# Mutating a minibinder against a DUF5071 protein

Our target was a DUF5071 domain-containing protein from Nonomuraea.

The target sequence: MMMPGIEPIFDSLIDFLRAGTWPESREVLAARPHLLDPVAKLIVSAIVDDPDLPLLVYPEMDDRRAAKLLRMHECLLTRCREVGVGRAFDEMIRDRPRDG

The starting minibinder: SPGWTRREREARRRYLILYISVLRYLLRKAKEAIPATKRELAEAEARGGPGSRRARELRDAIEYLEEFVPMAEEFRREAEEELARV

Folding the sequences together gives this model.
Amino acid sequence: MMMPGIEPIFDSLIDFLRAGTWPESREVLAARPHLLDPVAKLIVSAIVDDPDLPLLVYPEMDDRRAAKLLRMHECLLTRCREVGVGRAFDEMIRDRPRDG
Amino acid sequence: SPGWTRREREARRRYLILYISVLRYLLRKAKEAIPATKRELAEAEARGGPGSRRARELRDAIEYLEEFVPMAEEFRREAEEELARV
């Protein structure tokens, strides 16, 4: 049996990162639960750690804002694994609202 | 590709650069993990024997990593070839 490739997780992750609001990000994650695989967080970390990559995700932001939003998504994925998707998103919406 | 606007080609280029960079990162981590996981396997076999649950889990992880590396290298090369054409 062929091992699943990285492309489905990568494409799903890009959709997740580019959703316009936290509720929209939640819908992407709910439809794509493989985004909770630890490799998804590793990919976000790789993107944040390279200063040339965040603007490839968010080409219309400045690099500080793009990196901050990516770190918020990284923390959100971690929190989803720790406390479940519902609580993690409730916390994020309450504490760290997204400006779009 | 025929029919793409300049904006669409630029978006594809950004996607490919990002994808290639991610593949390079994951390949580096996998290549580092293989010897590290083999060392953990040797320790687990010493502690609980080659049939222990931990040893079996580590062998499965090594097999996955060793299959992943050549597959991801091929995906990276294909993505680099497409990027050169965009």

Every structure and every verdict on binding here was predicted by computer, and none was measured.

## S21T and L26F

We begin on the binder's first helix, where S21 touched target L53 and L26 touched target I6. Mutating both left predicted binding about the same, so the starting design remained our baseline. T21 stayed against target L53, while F26 added target L42 and I43. Both positions seemed to have room to spare, but filling it brought no net benefit.

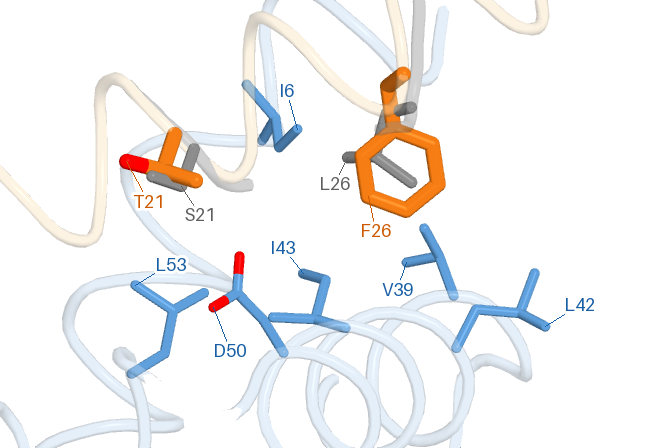
L26F and S21T near target I6, L42, I43 and L53, with old side chains in gray, new ones in orange and target residues in blue. Dashes in these pictures mark polar contacts in a single prediction; the text follows the consensus of the predictions, so the two can differ.

## R14Y, L18M and Y25L

Along the same helix, R14 met target L56 and P59, L18 nestled among target F10, I47, L53, L56 and V57, and Y25 lay against target L42 and A46. Predicted affinity decreased sharply. Y14 kept only target L56, L25 kept only target A46, and M18 traded target I47 and V57 for I14. The thinner hydrophobic contact probably mattered, though we can't single out one mutation.

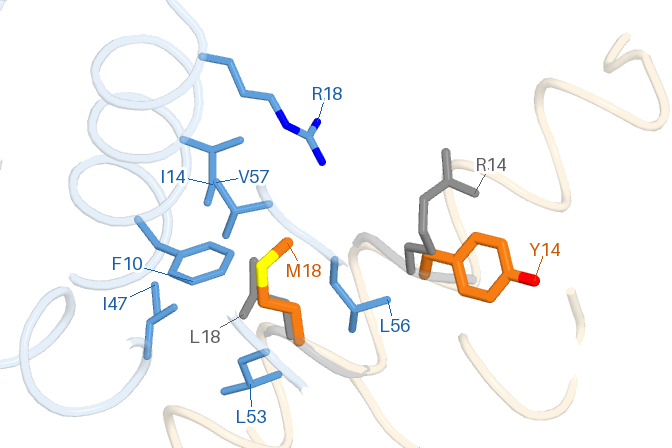
L18M and R14Y beside target F10, I47, L53, L56 and V57.

## L18F, Y25W and E67M

This mutant replaced L18, in its hydrophobic pocket, Y25, beside target L42 and A46, and the second helix's E67, which only grazed target M3. It came out far behind in the prediction. No reliable bound arrangement emerged, so crowding by the two larger rings is only a guess.

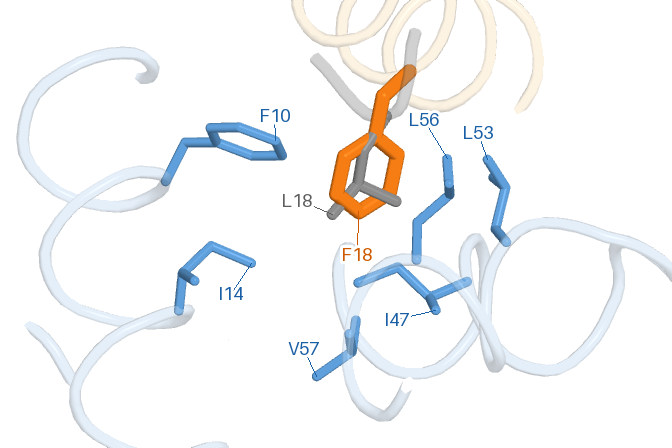
L18F among target F10, I47, L53, L56 and V57.

## Y15H, Y19R and S21L

Binder Y15 touched target F10 and hydrogen-bonded to target D11. Y19 rested on target E7 and F10, and S21 on target L53. The three mutations made little difference to predicted binding, and the baseline stood. H15 preserved the hydrogen bond, R19 formed a salt bridge with target D11, and L21 still met target L53. Histidine, another ring with a polar edge, could apparently do the tyrosine's job.

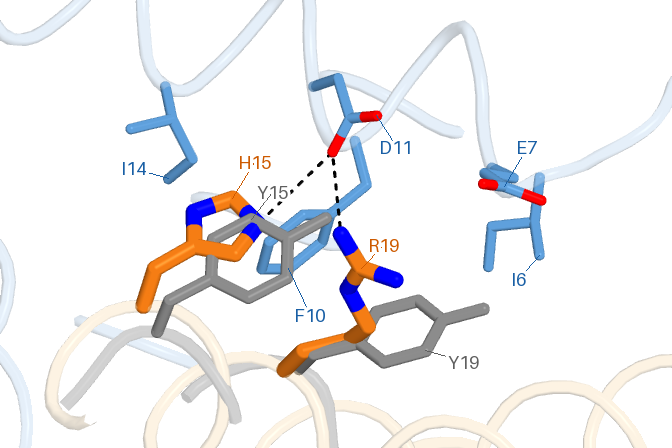
Y15H and Y19R facing target E7, F10 and D11.

## Y19M, D60E and F75L

Of these binder residues, only Y19 had steady partners, target E7 and F10. The mutant was predicted to boost binding and became the baseline. M19 retained target F10, L75 reached target E7, and binder M71 picked up target I6, while E60 made no lasting contact. Shedding two rigid rings may have let the helices settle against the target.

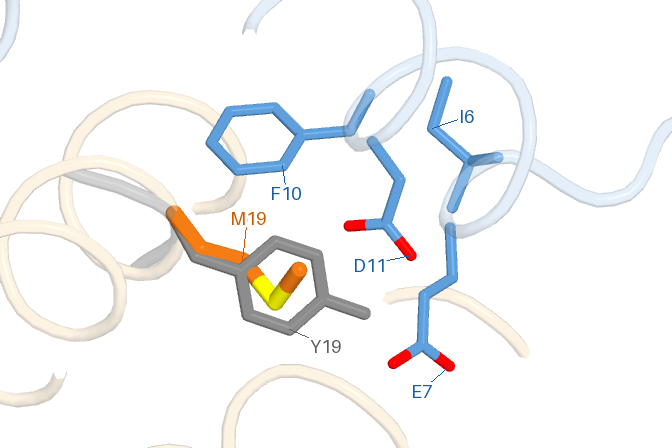
Y19M near target I6, E7, F10 and D11.

## R14Y, Y64F and F68M

Here R14 lay against target L56 and P59, while on the second helix Y64 touched target P4 and F68 touched target M3. The result was a predicted loss. F64 shifted to target M3, V39 and L42, and M68 stayed with target M3. But Y14 lacked the contact with target P59, and binder I17 and M71 slipped off target L56 and I6. Those lapses may have outweighed the new contacts.

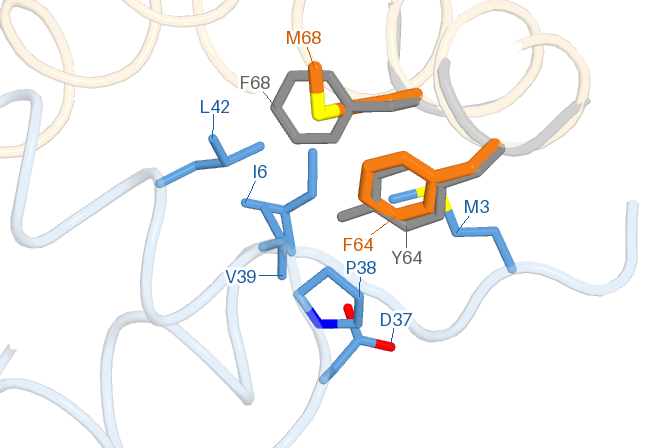
Y64F and F68M near target M3, V39 and L42, with the old binder superimposed on the new pose.

## R14F, Y15V and S21L

Now we return to R14, beside target L56 and P59, Y15, the hydrogen-bond partner of target D11, and S21, beside target L53. These mutations were predicted to impair binding severely. F14 reached target I14 and R18, but V15 gave up target F10 and D11, and binder L18 lost target L53 and L56. Since L21 had appeared in a neutral mutant, suspicion fell on positions 14 and 15.

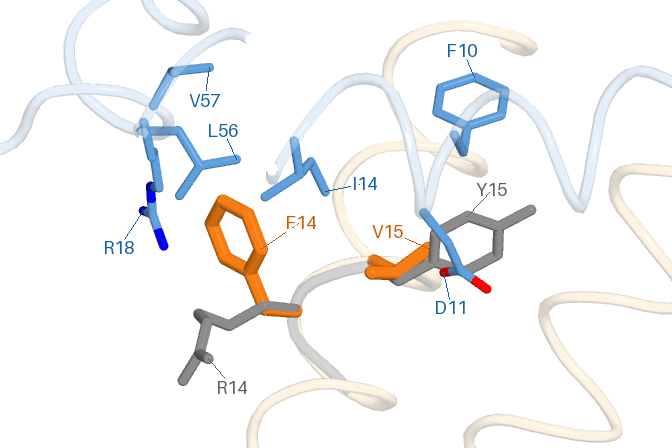
R14F and Y15V near target F10, D11, I14, R18 and L56, with the old binder overlaid on the new pose.

## S21D, M71A and L75Y

In the baseline, S21 touched target L53, M71 spanned target M3 and I6, and L75 met target E7. We saw a large predicted loss. A71 no longer reached target I6, while D21 and Y75 kept their positions' partners. That missing contact could have hurt, as could placing a charge against a leucine or a bulky ring back at 75.

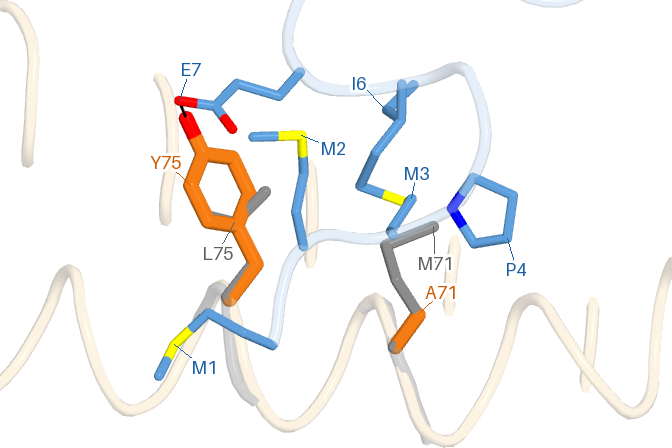
L75Y and M71A alongside target M3, I6 and E7.

## F68M and M71Q

Both binder residues leaned on target M3, and M71 also touched target I6. Predicted affinity increased, and we carried both mutations forward. M68 kept target M3, while Q71 hydrogen-bonded to the backbone of target P4 and I6. Farther away, binder Y25 gained a hydrogen bond to target D49. A loop leaves backbone groups exposed, and glutamine's amide can pair with them, which plausibly helped, though Q71 was never tested alone.

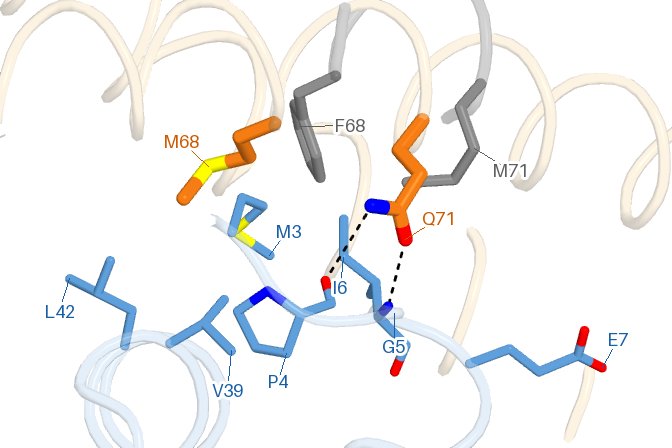
M71Q and F68M beside target M3, P4, G5 and I6.

## Y15V, S21V and Q71R

Binder Y15 hydrogen-bonded to target D11, S21 touched target L53, and Q71 held the target backbone at P4 and I6. This mutant was predicted to diminish binding greatly. V21 kept its neighbor, but V15 touched only target I14 and R71 only target M3. Binder R12 gained a salt bridge to target D11, which apparently could not make up for the lost hydrogen bonds.

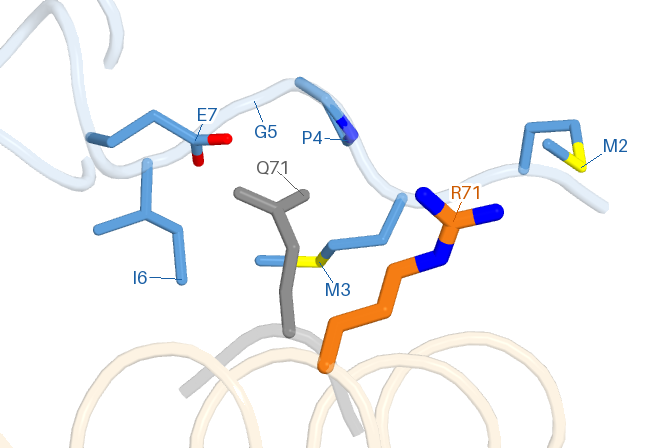
Q71R near target M3, P4, G5 and I6.

## Y25R, Y64F and L75E

By now, Y25 hydrogen-bonded to target D49, Y64 did so to target D37 and the backbone of V39, and L75 rested on target I6 and E7. The mutant came out behind in the prediction. R25 touched target D49 without a hydrogen bond, and F64, lacking a hydroxyl, made only nonpolar contacts. E75 did bond to the target backbone at I6 and E7, but losing both tyrosines' polar anchors likely cost more.

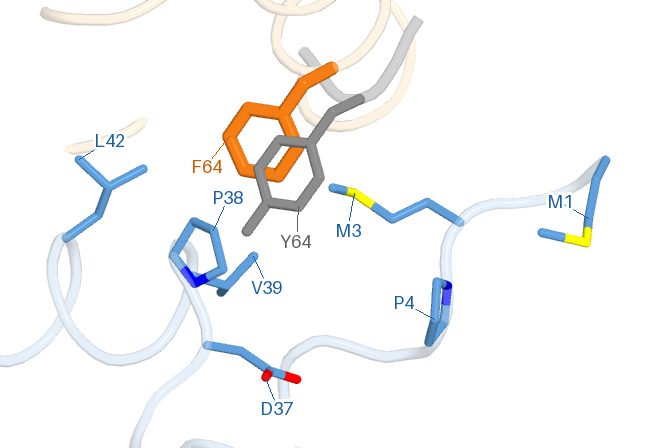
Y64F near target M3, D37, P38, V39 and L42.

## I17F, A36P and P70R

Binder I17 touched target L56, whereas A36 and P70 had no regular contact with the target. Together the mutations gave a predicted gain, making this our baseline. F17 covered both target L53 and L56, and binder Y25 added target L42 and S45. A broad ring suits a pair of leucines, although P36 and R70, still off the interface, may have contributed by reshaping the helices.

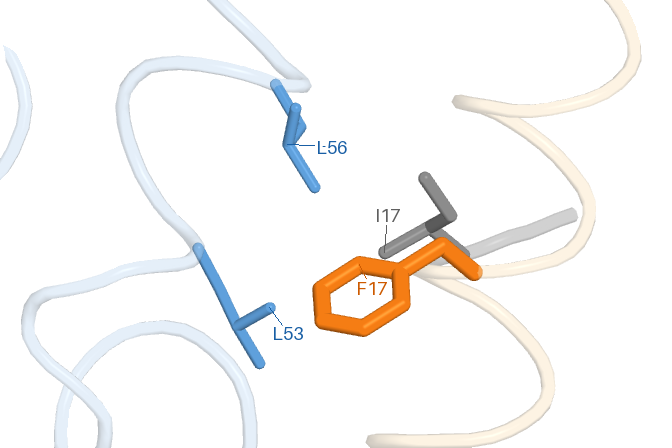
I17F beside target L53 and L56.

## L26E, E63D and L75I

At this point L26 sat against target V39, L42 and I43, L75 touched target I6 and E7, and E63 had no steady partner. Predicted affinity decreased steeply. I75 kept the same neighbors and D63 stayed clear, but E26 merely brushed target L42 and A46. A carboxylate is a poor match for that greasy patch, making L26E the likeliest cause.

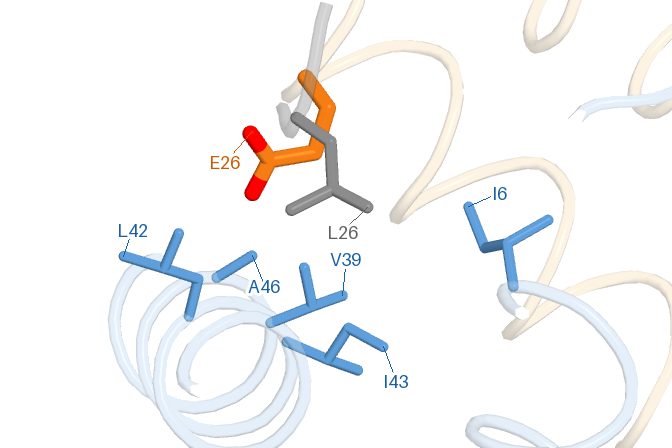
L26E near target V39, L42, I43 and A46.

## Y25I, Y64L and L75F

Binder Y25 stretched across target L42, S45, A46 and D49, Y64 bonded to target D37 and V39, and L75 adjoined target I6 and E7. The mutant fell far behind in the prediction. F75 retained its partners, but I25 reached only target A46 and L64 only target M1. Aliphatic side chains probably lacked both the tyrosines' reach and their hydrogen bonding.

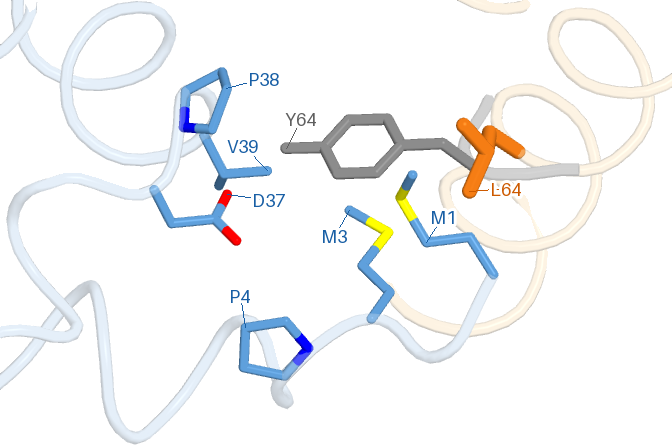
Y64L near target M1, M3, D37 and V39.

## Y15G, V22K and Y64M

Binder V22 was tucked among target F10, I43, A46 and I47, while Y15 and Y64 hydrogen-bonded to target D11 and D37, respectively. The predicted loss was severe. We got no trustworthy complex to inspect, but burying a lysine, removing two hydroxyls and loosening a helix with glycine could each have contributed.

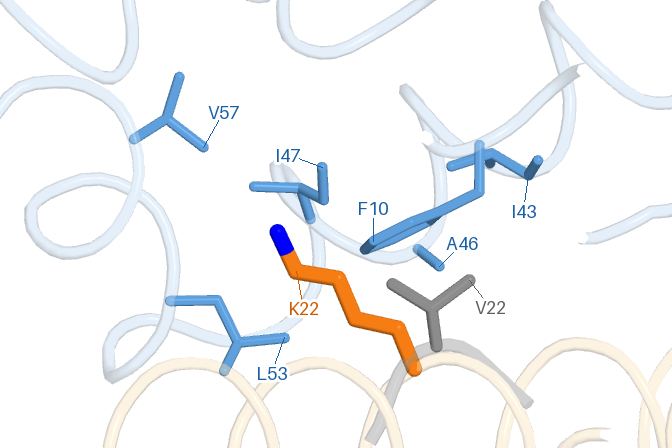
V22K among target F10, I43, A46 and I47, with the mutant superimposed on the earlier design's pose.

## R14K, L18M and L75A

Binder R14 touched target L56, L18 sat among target F10, I47, L53 and L56, and L75 met target I6 and E7. Predicted affinity held roughly steady, and we kept the baseline. K14 retained target L56, M18 swapped target I47 for I14, and A75 kept only target E7. Methionine thus seemed acceptable at 18, suggesting that its earlier poor showing owed more to R14Y or Y25L.

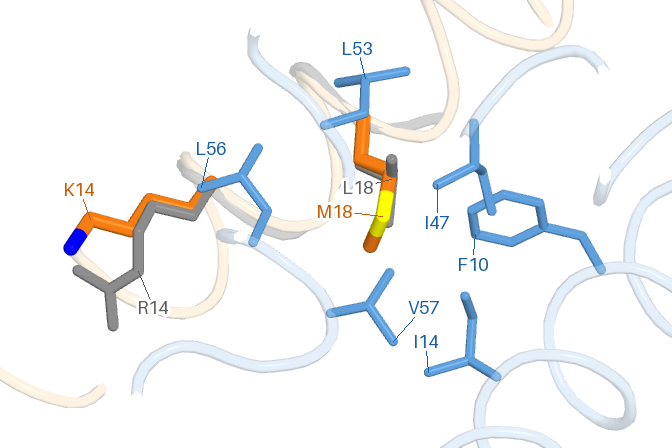
L18M and R14K beside target F10, I14, I47, L53 and L56.

## V22I and Y25W

Binder V22 occupied the hollow formed by target F10, I43, A46 and I47, and Y25 ran from target L42 to its hydrogen-bond partner, D49. Enlarging both was predicted to impair binding. I22 kept the same neighbors and W25 kept the hydrogen bond, but W25 lost target L42, and binder F17, L18 and L26 each lost a contact. The extra bulk may have nudged the helix out of its seat.

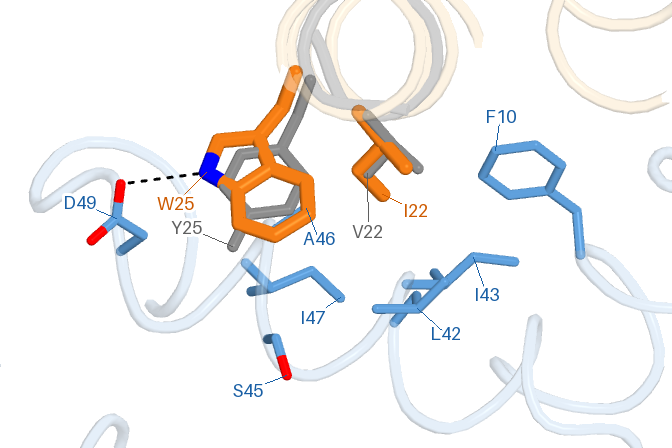
V22I and Y25W against target F10, L42, I43, A46, I47 and D49.

## What this target wants

The best design carried I17F, Y19M, A36P, D60E, F68M, P70R, M71Q and F75L. It came out far ahead of the start in the prediction, with a confidently modelled interface.

Its sequence: SPGWTRREREARRRYLFLMISVLRYLLRKAKEAIPPTKRELAEAEARGGPGSRRARELREAIEYLEEMVRQAEELRREAEEELARV

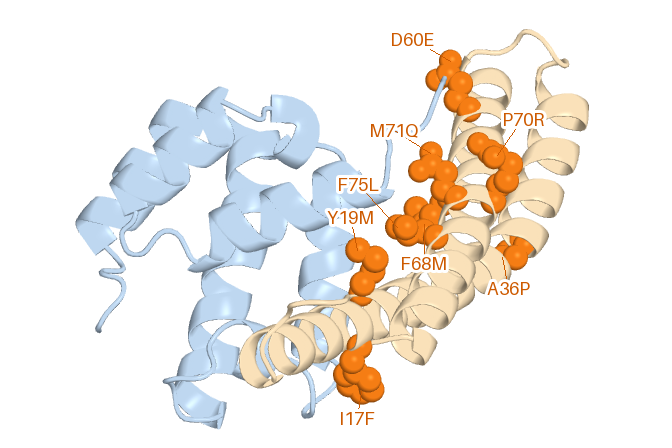
The whole final complex, with the target in pale blue, the binder in pale orange and side chains that differ from the start as orange spheres.

Because mutations came in groups, the lessons for single positions are inferences. The predictions favor a hydrophobic stripe on the binder's first helix: F17 over target L53 and L56, leucine or methionine at 18, M19 against target F10, a compact V22 in the central hollow, and a nonpolar residue at 26 beside target L42 and I43.

Around that stripe, they favor polar anchors: tyrosine or histidine at 15 for target D11, Y25 for target D49, and Y64 for target D37 and the V39 backbone. Near the target's N-terminus, they favor a flexible M68 against target M3, Q71 bonding to the target backbone, and leucine, or perhaps alanine, at 75. Arginine or lysine suited position 14.

As for what to avoid, predicted losses accompanied charges at 21, 22 or 26, aromatic rings at 14 or 18, a ring restored at 75, small side chains at 15, and every replacement tried for Y25 or Y64.